# Design review: a nanobody against small nuclear ribonucleoprotein E

The target is small nuclear ribonucleoprotein E from Spiralia, and the binder is a nanobody. Every structure and outcome below was computed by a structure prediction model, and none has been tested at the bench. Residues are numbered sequentially along each chain.

Target sequence: MAFRGNQKVQKVMVQPINLIFRYLQNKSKVQIWVYEQVNLRIEGKIIGFDEYMNLVLDDACEVHLKKNTRTNLGRILLKGDNISLIQQVIEKENK

Starting binder sequence: QVQLQESGGGLVQPGGSLRLSCAASGTTNSYFNMGWYRQAPGKERELVASITGRGRAFYAESVEGRFTISRDNVKNTLYLQMNSLKPEDTAMYYCRDGLTDSWGQGTQVTVSS

Folding the sequences together gives this model.
Amino acid sequence: MAFRGNQKVQKVMVQPINLIFRYLQNKSKVQIWVYEQVNLRIEGKIIGFDEYMNLVLDDACEVHLKKNTRTNLGRILLKGDNISLIQQVIEKENK
Amino acid sequence: QVQLQESGGGLVQPGGSLRLSCAASGTTNSYFNMGWYRQAPGKERELVASITGRGRAFYAESVEGRFTISRDNVKNTLYLQMNSLKPEDTAMYYCRDGLTDSWGQGTQVTVSS
């Protein structure tokens, strides 16, 4: 199976927790897909973690996709078992 | 409430070594990451290294291979062994608890001839 046209991708052995560390290092805002909650996302900044991918999120908010609303949660602990996917949110300023 | 106190900073020549310590007291954390950050004058505070409760370590690219983070959960102490020090390692070094977002007061490391 070909990968994305002619782009060559260097093989990198990346364990999932290494990605969490990189998000912490880069102060990245992430969007987290909650298990079995198709219309709900959690956004925030990862400020703490453990080996089981339990996360401490700061400036967290619920994003309700159907209602297109946001609810501020502040600092929360999110259990790793509830995480389906973690995705970096890239917030580029318009120029 | 966790209290963090760093020590071990100082003045060293390039190529030298230092070992930083961070004593944690109060309601300590055995499971979530603890880490070392640094801040040089006029720069943003940056993450240097992090370690989980079971000892899995992570490093900024700029220090990997030269610095070693470790933790002693019996003594509630976090360490940073810094080898092959360079002038760009000059900064105030801070200990951080990842569960509570608690910070120490910092210890100065100066690498200069």
């Amino acid at each position: 199976m070909a990968f994305r046209g002619n782009q060559k991708v260097q093989k990198v052995m990346v364990q999932p927790i290494n990605l969490i560390f990189r998000y912490l290092q880069n102060k990245s805002k992430v969007q987290i897909w909650v298990y079995e909650q198709v219309n709900l996302r959690i956004e925030g900044k990862i400020i703490g973690f453990d080996e089981y991918m339990n996360l401490v999120l700061d400036d967290a908010c619920e994003v309700h996709l159907k209602k297109n609303t946001r609810t501020n949660l502040g600092r929360i602990l999110l259990k790793g078992d509830n995480i389906s996917l973690i995705q970096q949110v890239i917030e580029k300023e318009n120029k | 409430q966790v209290q963090l106190q760093e020590s071990g900073g100082g003045l060293v020549q390039p190529g030298g070594s230092l070992r930083l310590s961070c004593a944690a007291s109060g309601t300590t954390n055995s499971y979530f990451n603890m880490g070392w950050y640094r801040q040089a004058p006029g720069k943003e505070r940056e993450l240097v290294a992090s370690i989980t409760g079971r000892g899995r370590a992570f490093y900024a690219e700029s220090v990997e291979g030269r610095f070693t983070i470790s933790r002693d959960n019996v003594k509630n102490t976090l360490y940073l062994q810094m080898n092959s020090l360079k002038p760009e390692d000059t900064a105030m070094y801070y200990c951080r608890d990842g569960l509570t977002d608690s910070w120490g007061q910092g210890t100065q490391v100066t690498v200069s001839s």

1. The first mutant carried Phe58→Met in CDR2 of the binder. Phe58 packed against the target's Ile17, Asn18, Phe21 and Phe49. The predicted annotation for Phe58→Met was affinity-neutral, so the starting design remained the best design so far. Met58 still packed on Ile17, Phe21 and Phe49 but lost Asn18, while the binder's Arg56 came to rest on Ile17. Met is also large and hydrophobic, which probably let it stand in for Phe on this greasy patch.

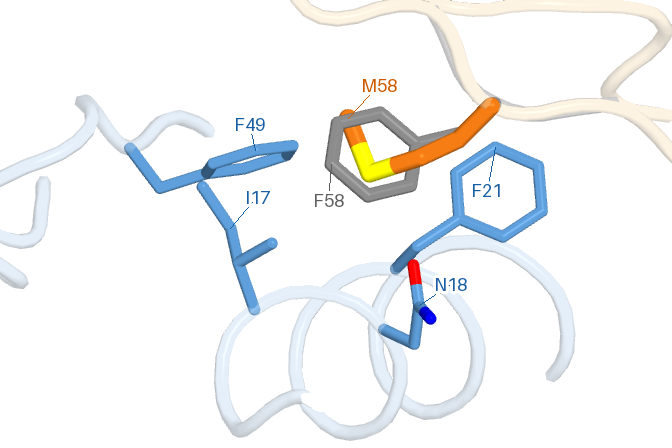
Phe58→Met beside target residues Ile17, Asn18, Phe21 and Phe49, with the old side chain gray, the new one orange and the target's residues blue. The close-ups each come from a single predicted structure, whose polar contacts are dashed; the description keeps to bonds found in a majority of the models.

2. This mutant carried Thr100→Ile in CDR3, where Thr100 only grazed the target's Arg75. Thr100→Ile likely made a poorer binder than the best design so far, by a plain margin, and was not kept. Ile100 gained a hydrogen bond from its backbone to Arg75. Elsewhere, binder Phe32 lost its packing on Asp50 and binder Asp101 lost its packing on Ile47. Those losses may have outweighed the new bond.

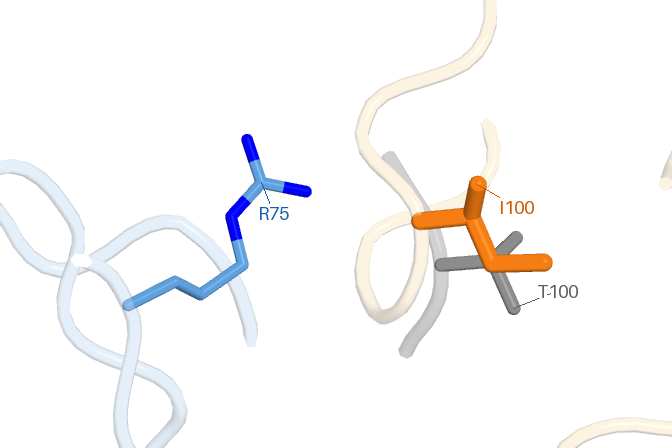
Thr100→Ile beside target residue Arg75.

3. Next came Ser50→Leu in CDR2. Ser50 was a small residue packed on the target's Phe21. The mutant Ser50→Leu was classified, by prediction, as affinity-neutral, and the best design so far stood. Leu50 packed on Phe21, Leu24 and Phe49, but the binder's own Leu47 lost its contact with Leu24. The extra hydrophobic contact was probably offset in part by that loss.

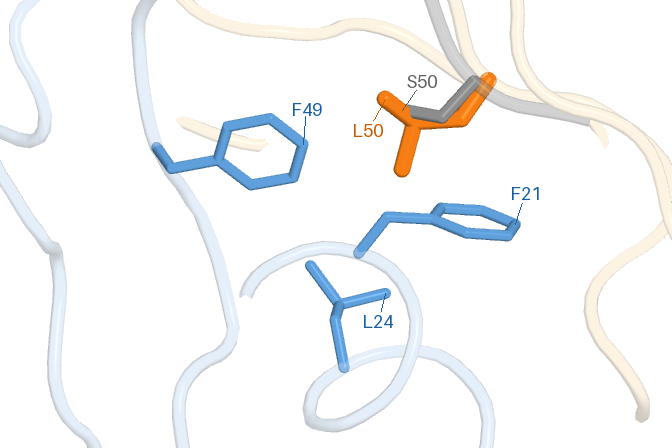
Ser50→Leu beside target residues Phe21, Leu24 and Phe49.

4. The change here was Phe32→Gly in CDR1. Phe32 had one of the broadest footprints in the interface, packing on the target's Gly48, Phe49, Asp50, Asn54, Val56 and Leu77. With Phe32→Gly, the binder likely ranked far below the best design so far, and the change was dropped. The model could not place this mutant reliably, so no new contacts can be described. Gly has no side chain to fill the space of an aromatic ring, which is the likely reason.

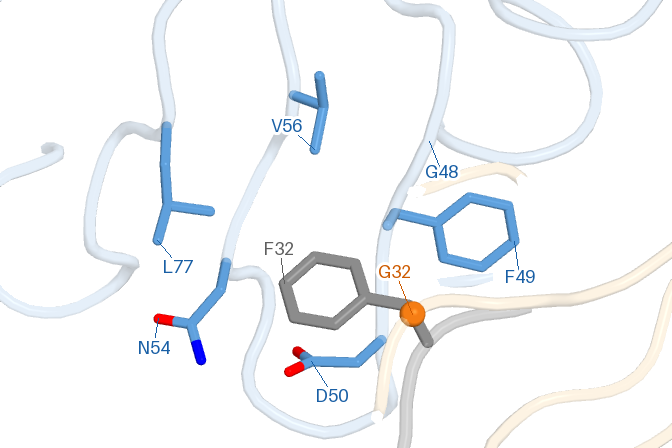
Phe32→Gly beside target residues Gly48, Phe49, Asp50, Asn54, Val56 and Leu77.

5. Three changes were made together: Arg54→Tyr and Tyr59→His in CDR2, and Arg96→Ile in CDR3. Arg54 packed on the target's Glu51, bonded to it through its backbone, and hydrogen-bonded to Tyr52. Tyr59 only brushed Phe21 and Arg22. Arg96 packed on Ile47 and its side chain hydrogen-bonded to that residue's backbone. The predicted annotation for the trio was strongly affinity-reducing, and none was kept. No dependable placement came out of the model. Removing the positive charge of Arg54 beside Glu51 may have contributed, but the three changes cannot be separated.

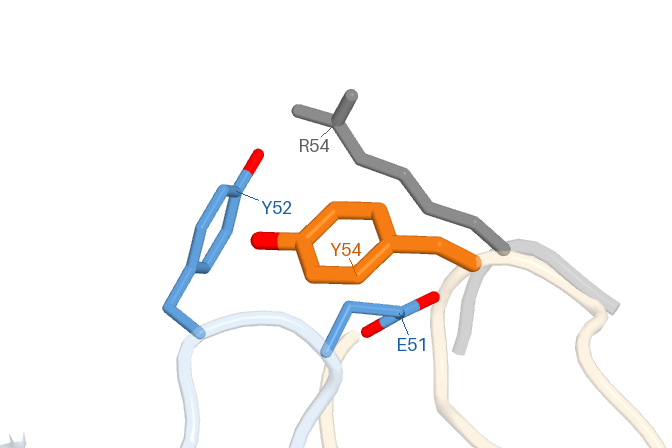
Arg54→Tyr, laid onto the earlier design's pose, beside target residues Glu51 and Tyr52.

6. Position 50 in CDR2 was changed once more, this time Ser50→Asn, with Ser50 still packed on the target's Phe21. Ser50→Asn likely made a far poorer binder than the best design so far, which stayed as it was. The mutant's position on the target could not be predicted with confidence. Leu, which is also larger than Ser, was tolerated here, so size alone is a weak explanation. More likely, the polar amide of Asn suited the hydrophobic surroundings badly.

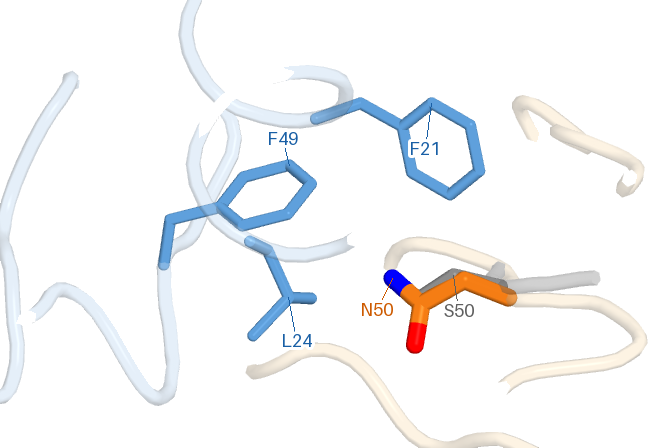
Ser50→Asn beside target residues Phe21, Leu24 and Phe49.

7. This mutant combined Gly55→Ala and Phe58→Tyr in CDR2 with Asp101→Glu in CDR3. Gly55 had no steady contact with the target. Phe58 packed on Ile17, Asn18, Phe21 and Phe49. Asp101 packed on Ile47 and Arg75 and formed a salt bridge with Arg75, though it also sat near the like-charged Asp58. The mutant was classified, by prediction, as strongly affinity-reducing, and all three changes were discarded. The modelled complex was too uncertain to read contacts from. Tyr and Glu are both close relatives of the residues they replaced, so the chemistry does not point to a culprit.

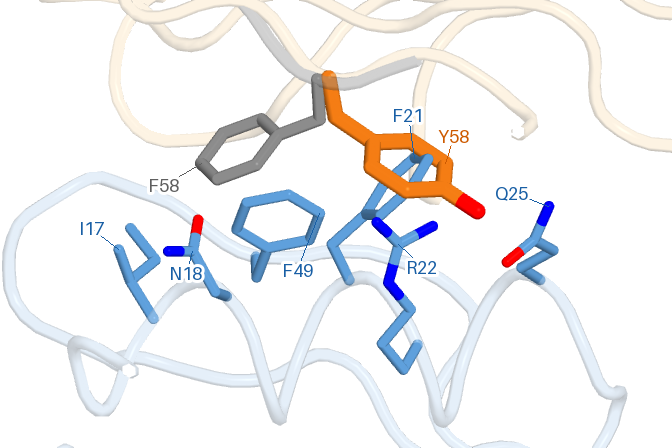
Phe58→Tyr, laid onto the earlier design's pose, beside target residues Ile17, Asn18, Phe21, Arg22, Gln25 and Phe49.

8. Gly98→Leu placed a side chain in CDR3 where there had been none. Gly98 lay at the edge of contact with the target's Ile47, Gly48 and Val56. With Gly98→Leu, the binder likely ranked below the best design so far, a plain drop, and the change was not carried forward. Leu98 made only marginal contact with Leu24, Ile47 and Gly48. Meanwhile Phe32 lost its packing on Asn54, Asn33 lost its backbone-to-backbone hydrogen bond with Phe49, and Arg96 lost its bond to the backbone of Ile47. The added bulk probably disturbed its neighbors.

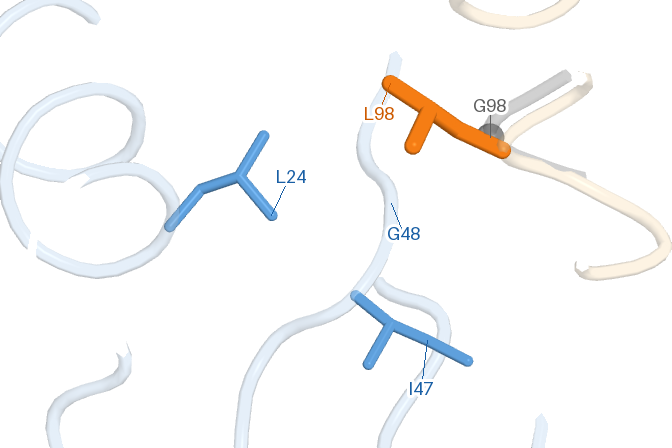
Gly98→Leu beside target residues Leu24, Ile47 and Gly48.

9. Arg96→Leu was made alone in CDR3. Arg96 packed on the target's Ile47 and its side chain hydrogen-bonded to that residue's backbone. The predicted annotation for Arg96→Leu was affinity-neutral, and the best design so far was unchanged. Leu96 kept no steady contact with the target, while Phe32 gained packing on Leu55. The contacts of Arg96 were therefore probably worth little overall, or were made up for elsewhere.

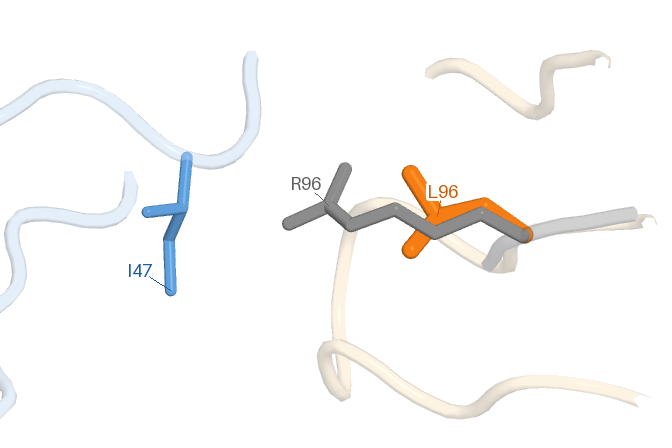
Arg96→Leu beside target residue Ile47.

10. Three acidic residues entered CDR2 together: Ser50→Asp, Phe58→Glu and Tyr59→Asp. Ser50 packed on the target's Phe21, Phe58 on Ile17, Asn18, Phe21 and Phe49, and Tyr59 only skimmed Phe21 and Arg22. The triple change likely made a far poorer binder than the best design so far, and it was dropped. The model settled on no reliable arrangement. Negative charges are a poor match for a largely hydrophobic patch, a likely reason for the group's failure, though not one that can be assigned to a single change.

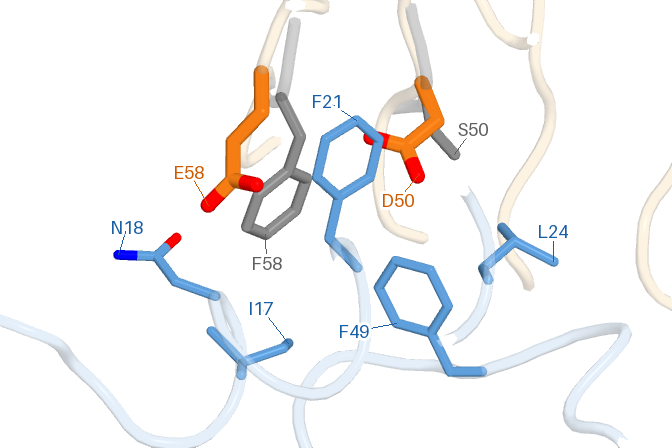
Phe58→Glu and Ser50→Asp, laid onto the earlier design's pose, beside target residues Ile17, Asn18, Phe21, Leu24 and Phe49.

11. Phe32→Ala was another single change in CDR1. Phe32 still packed on the target's Gly48, Phe49, Asp50, Asn54, Val56 and Leu77. The mutant Phe32→Ala was classified, by prediction, as strongly affinity-reducing, and Phe32 stayed. No trustworthy pose was available to show what Ala32 touched. As with Gly, the side chain was probably too small to replace the aromatic ring.

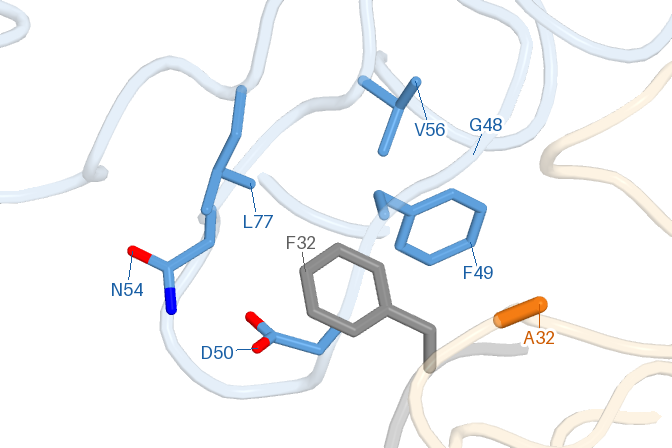
Phe32→Ala beside target residues Gly48, Phe49, Asp50, Asn54, Val56 and Leu77.

12. Gly98→Phe put an aromatic side chain at the CDR3 position that lightly touched the target's Ile47, Gly48 and Val56. With Gly98→Phe, the binder likely ranked far below the best design so far, and Gly98 was retained. The mutant could not be docked with any certainty. Phe is bulkier still than Leu, so crowding is the likeliest explanation.

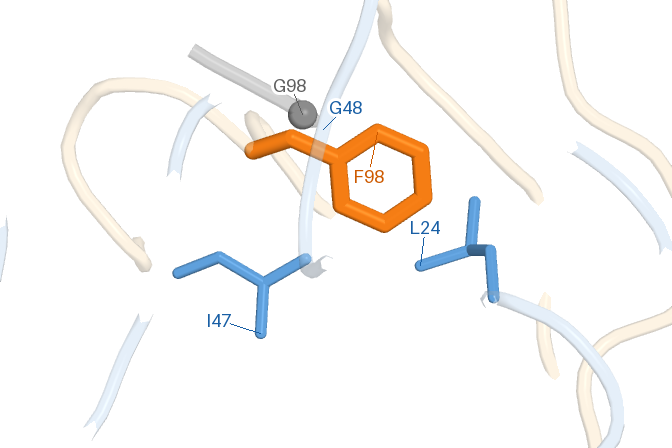
Gly98→Phe beside target residues Leu24, Ile47 and Gly48.

13. This mutant joined Phe32→Met in CDR1 to Thr52→Asn and Arg54→His in CDR2. Phe32 held its broad hydrophobic contact, from the target's Gly48 to Leu77. Thr52 packed on Phe49 and Glu51 and hydrogen-bonded to Glu51. Arg54 packed on and bonded to Glu51, and hydrogen-bonded to Tyr52. The predicted annotation for the combination was strongly affinity-reducing, so none of it was kept. Its contacts could not be resolved. Met lacks the aromatic ring of Phe, which may have mattered, but the other two changes could equally be to blame.

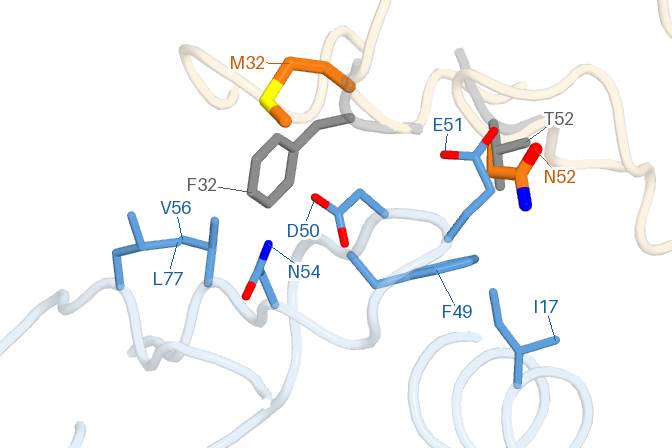
Phe32→Met and Thr52→Asn, laid onto the earlier design's pose, beside target residues Ile17, Phe49, Asp50, Glu51, Asn54, Val56 and Leu77.

14. The changes were Asn33→Thr in CDR1, Arg56→Tyr in CDR2 and Asp101→Asn in CDR3. Asn33 packed on the target's Phe49 and hydrogen-bonded to its backbone through both backbone and side chain. Arg56 hydrogen-bonded to Gln15. Asp101 packed on Ile47 and Arg75, paired with Arg75 and sat near Asp58. The triple change likely made a better binder than the best design so far, so all three were carried forward. Thr33 kept every contact of Asn33, Tyr56 packed on Gln15, and Asn101 exchanged the salt bridge for a hydrogen bond to Asp58. Thr52 also gained packing on Asp50, and Thr100 a backbone hydrogen bond to Arg75, while Arg96 lost its bond to Ile47. The gain belongs to the group, since nothing here separates its members.

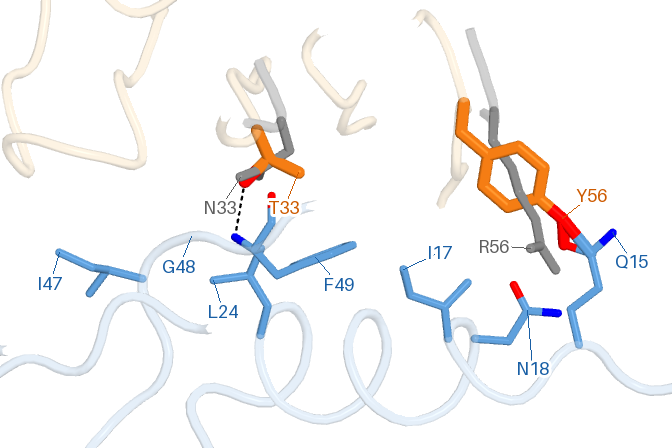
Asn33→Thr and Arg56→Tyr beside target residues Gln15, Ile17, Asn18, Leu24, Ile47, Gly48 and Phe49.

15. On that new background, Phe32→Tyr in CDR1 was combined with Leu99→Met and Asn101→Met in CDR3. Phe32 packed on the target's Phe49, Asp50, Asn54, Val56 and Leu77. Leu99 was in faint contact with Ile47, Val56 and Arg75. Asn101 packed on Ile47 and hydrogen-bonded to Asp58. The mutant was classified, by prediction, as strongly affinity-reducing, and the best design so far held. No firm pose emerged. Met101 could not replace the polar bond of Asn101, one possible factor among three changes.

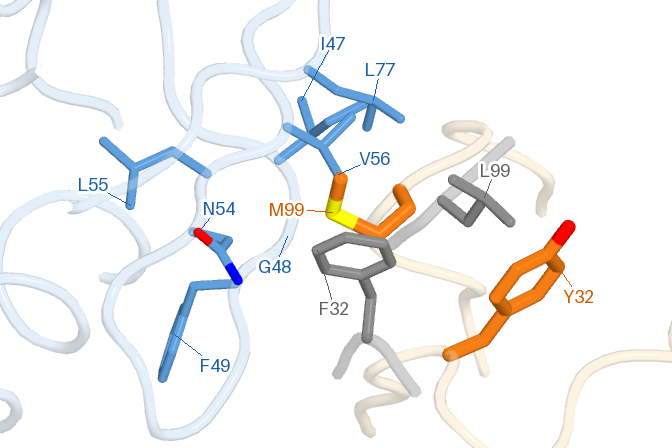
Phe32→Tyr and Leu99→Met, laid onto the earlier design's pose, beside target residues Ile47, Gly48, Phe49, Asn54, Leu55, Val56 and Leu77.

16. Tyr59→Arg was a single change in CDR2, where Tyr59 made slight contact with the target's Phe21 and Arg22. With Tyr59→Arg, the binder likely ranked far below the best design so far, and Tyr59 was kept. Arg59 only grazed Phe21, while Arg96 regained its side-chain bond to the backbone of Ile47. Placing a positive charge near Arg22 may have been unfavorable, but the contacts do not account for so large a drop.

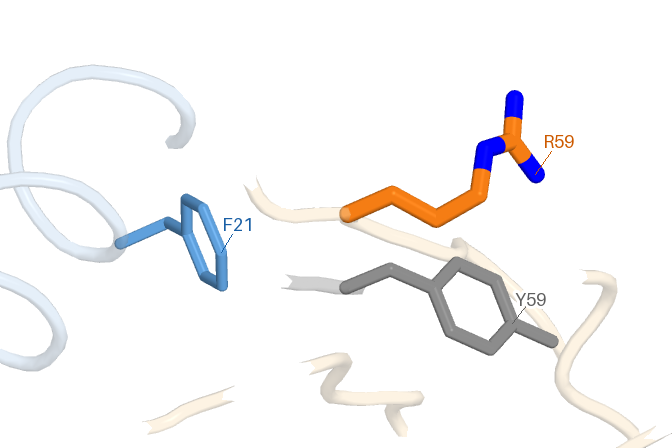
Tyr59→Arg beside target residue Phe21.

17. Asn101→Asp restored the starting residue in CDR3 while leaving Thr33 and Tyr56 in place. Asn101 packed on the target's Ile47 and hydrogen-bonded to Asp58. The predicted annotation for Asn101→Asp was affinity-enhancing, and the mutant became the best design so far. Asp101 kept its packing on Ile47 and formed a salt bridge with Arg75, despite the like charge of nearby Asp58. The attraction to Arg75 probably outweighed that repulsion.

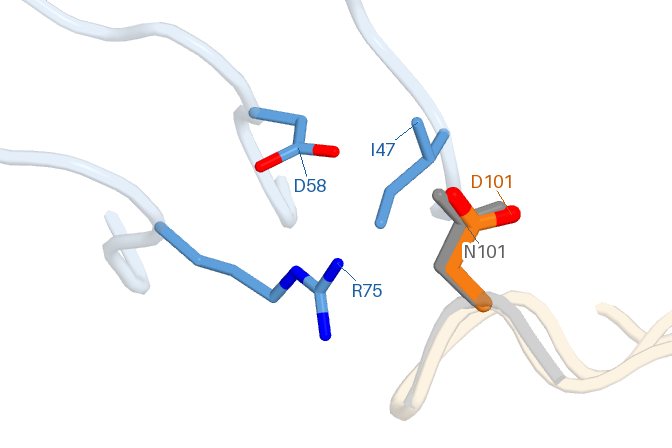
Asn101→Asp beside target residues Ile47, Asp58 and Arg75.

18. Tyr31→Gln changed a CDR1 residue that lay just within reach of the target's Phe49 and Asp50. Tyr31→Gln likely made a better binder than the best design so far, and it was carried forward. Gln31 packed on Asp50 and hydrogen-bonded to it. A polar amide probably suited this acidic residue better than the largely aromatic side chain of Tyr.

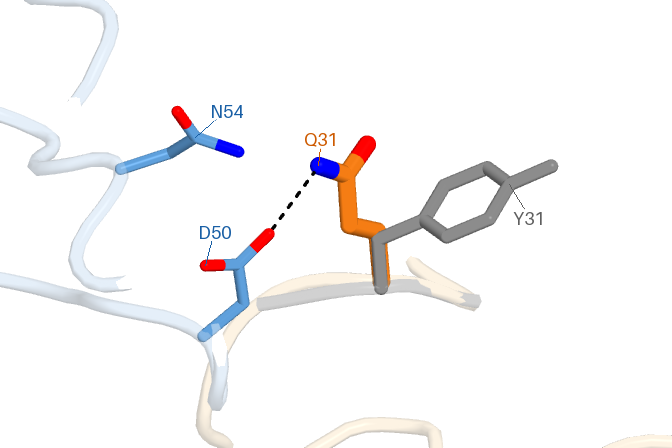
Tyr31→Gln beside target residues Asp50 and Asn54.

The overall best was this mutant, which differed from the start by Tyr31→Gln, Asn33→Thr and Arg56→Tyr. It was predicted to rank far above the starting design.

Final binder sequence: QVQLQESGGGLVQPGGSLRLSCAASGTTNSQFTMGWYRQAPGKERELVASITGRGYAFYAESVEGRFTISRDNVKNTLYLQMNSLKPEDTAMYYCRDGLTDSWGQGTQVTVSS

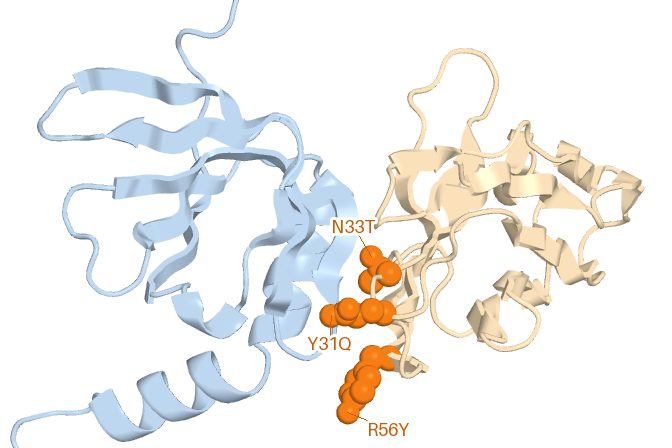
The whole final complex, with the target pale blue, the binder pale orange and the side chains that differ from the start shown as orange spheres.

**What this target wants from a binder**

The predictions favored an aromatic Phe at position 32, set against the target's Phe49, Val56 and Leu77. Gly and Ala each failed there alone, while Met and Tyr failed only in company, so they remain less certain. Position 58 favored a large hydrophobic side chain against Ile17, Phe21 and Phe49, and Met served about as well as Phe. At position 50, Ser and Leu were comparable, but Asn was strongly disfavored.

Polar and charged residues paid off opposite a matching partner. The predictions favored Gln31 facing Asp50, and Asp101 over Asn facing Arg75. Arg54, beside Glu51 and Tyr52, is worth keeping, though it was replaced only alongside other residues. Thr33 and Tyr56 came in together with a third change, so their separate value is unknown.

The predictions advised against bulk at Gly98, Ile at Thr100 and Arg at Tyr59. Position 96 looked more forgiving, since Leu matched Arg there.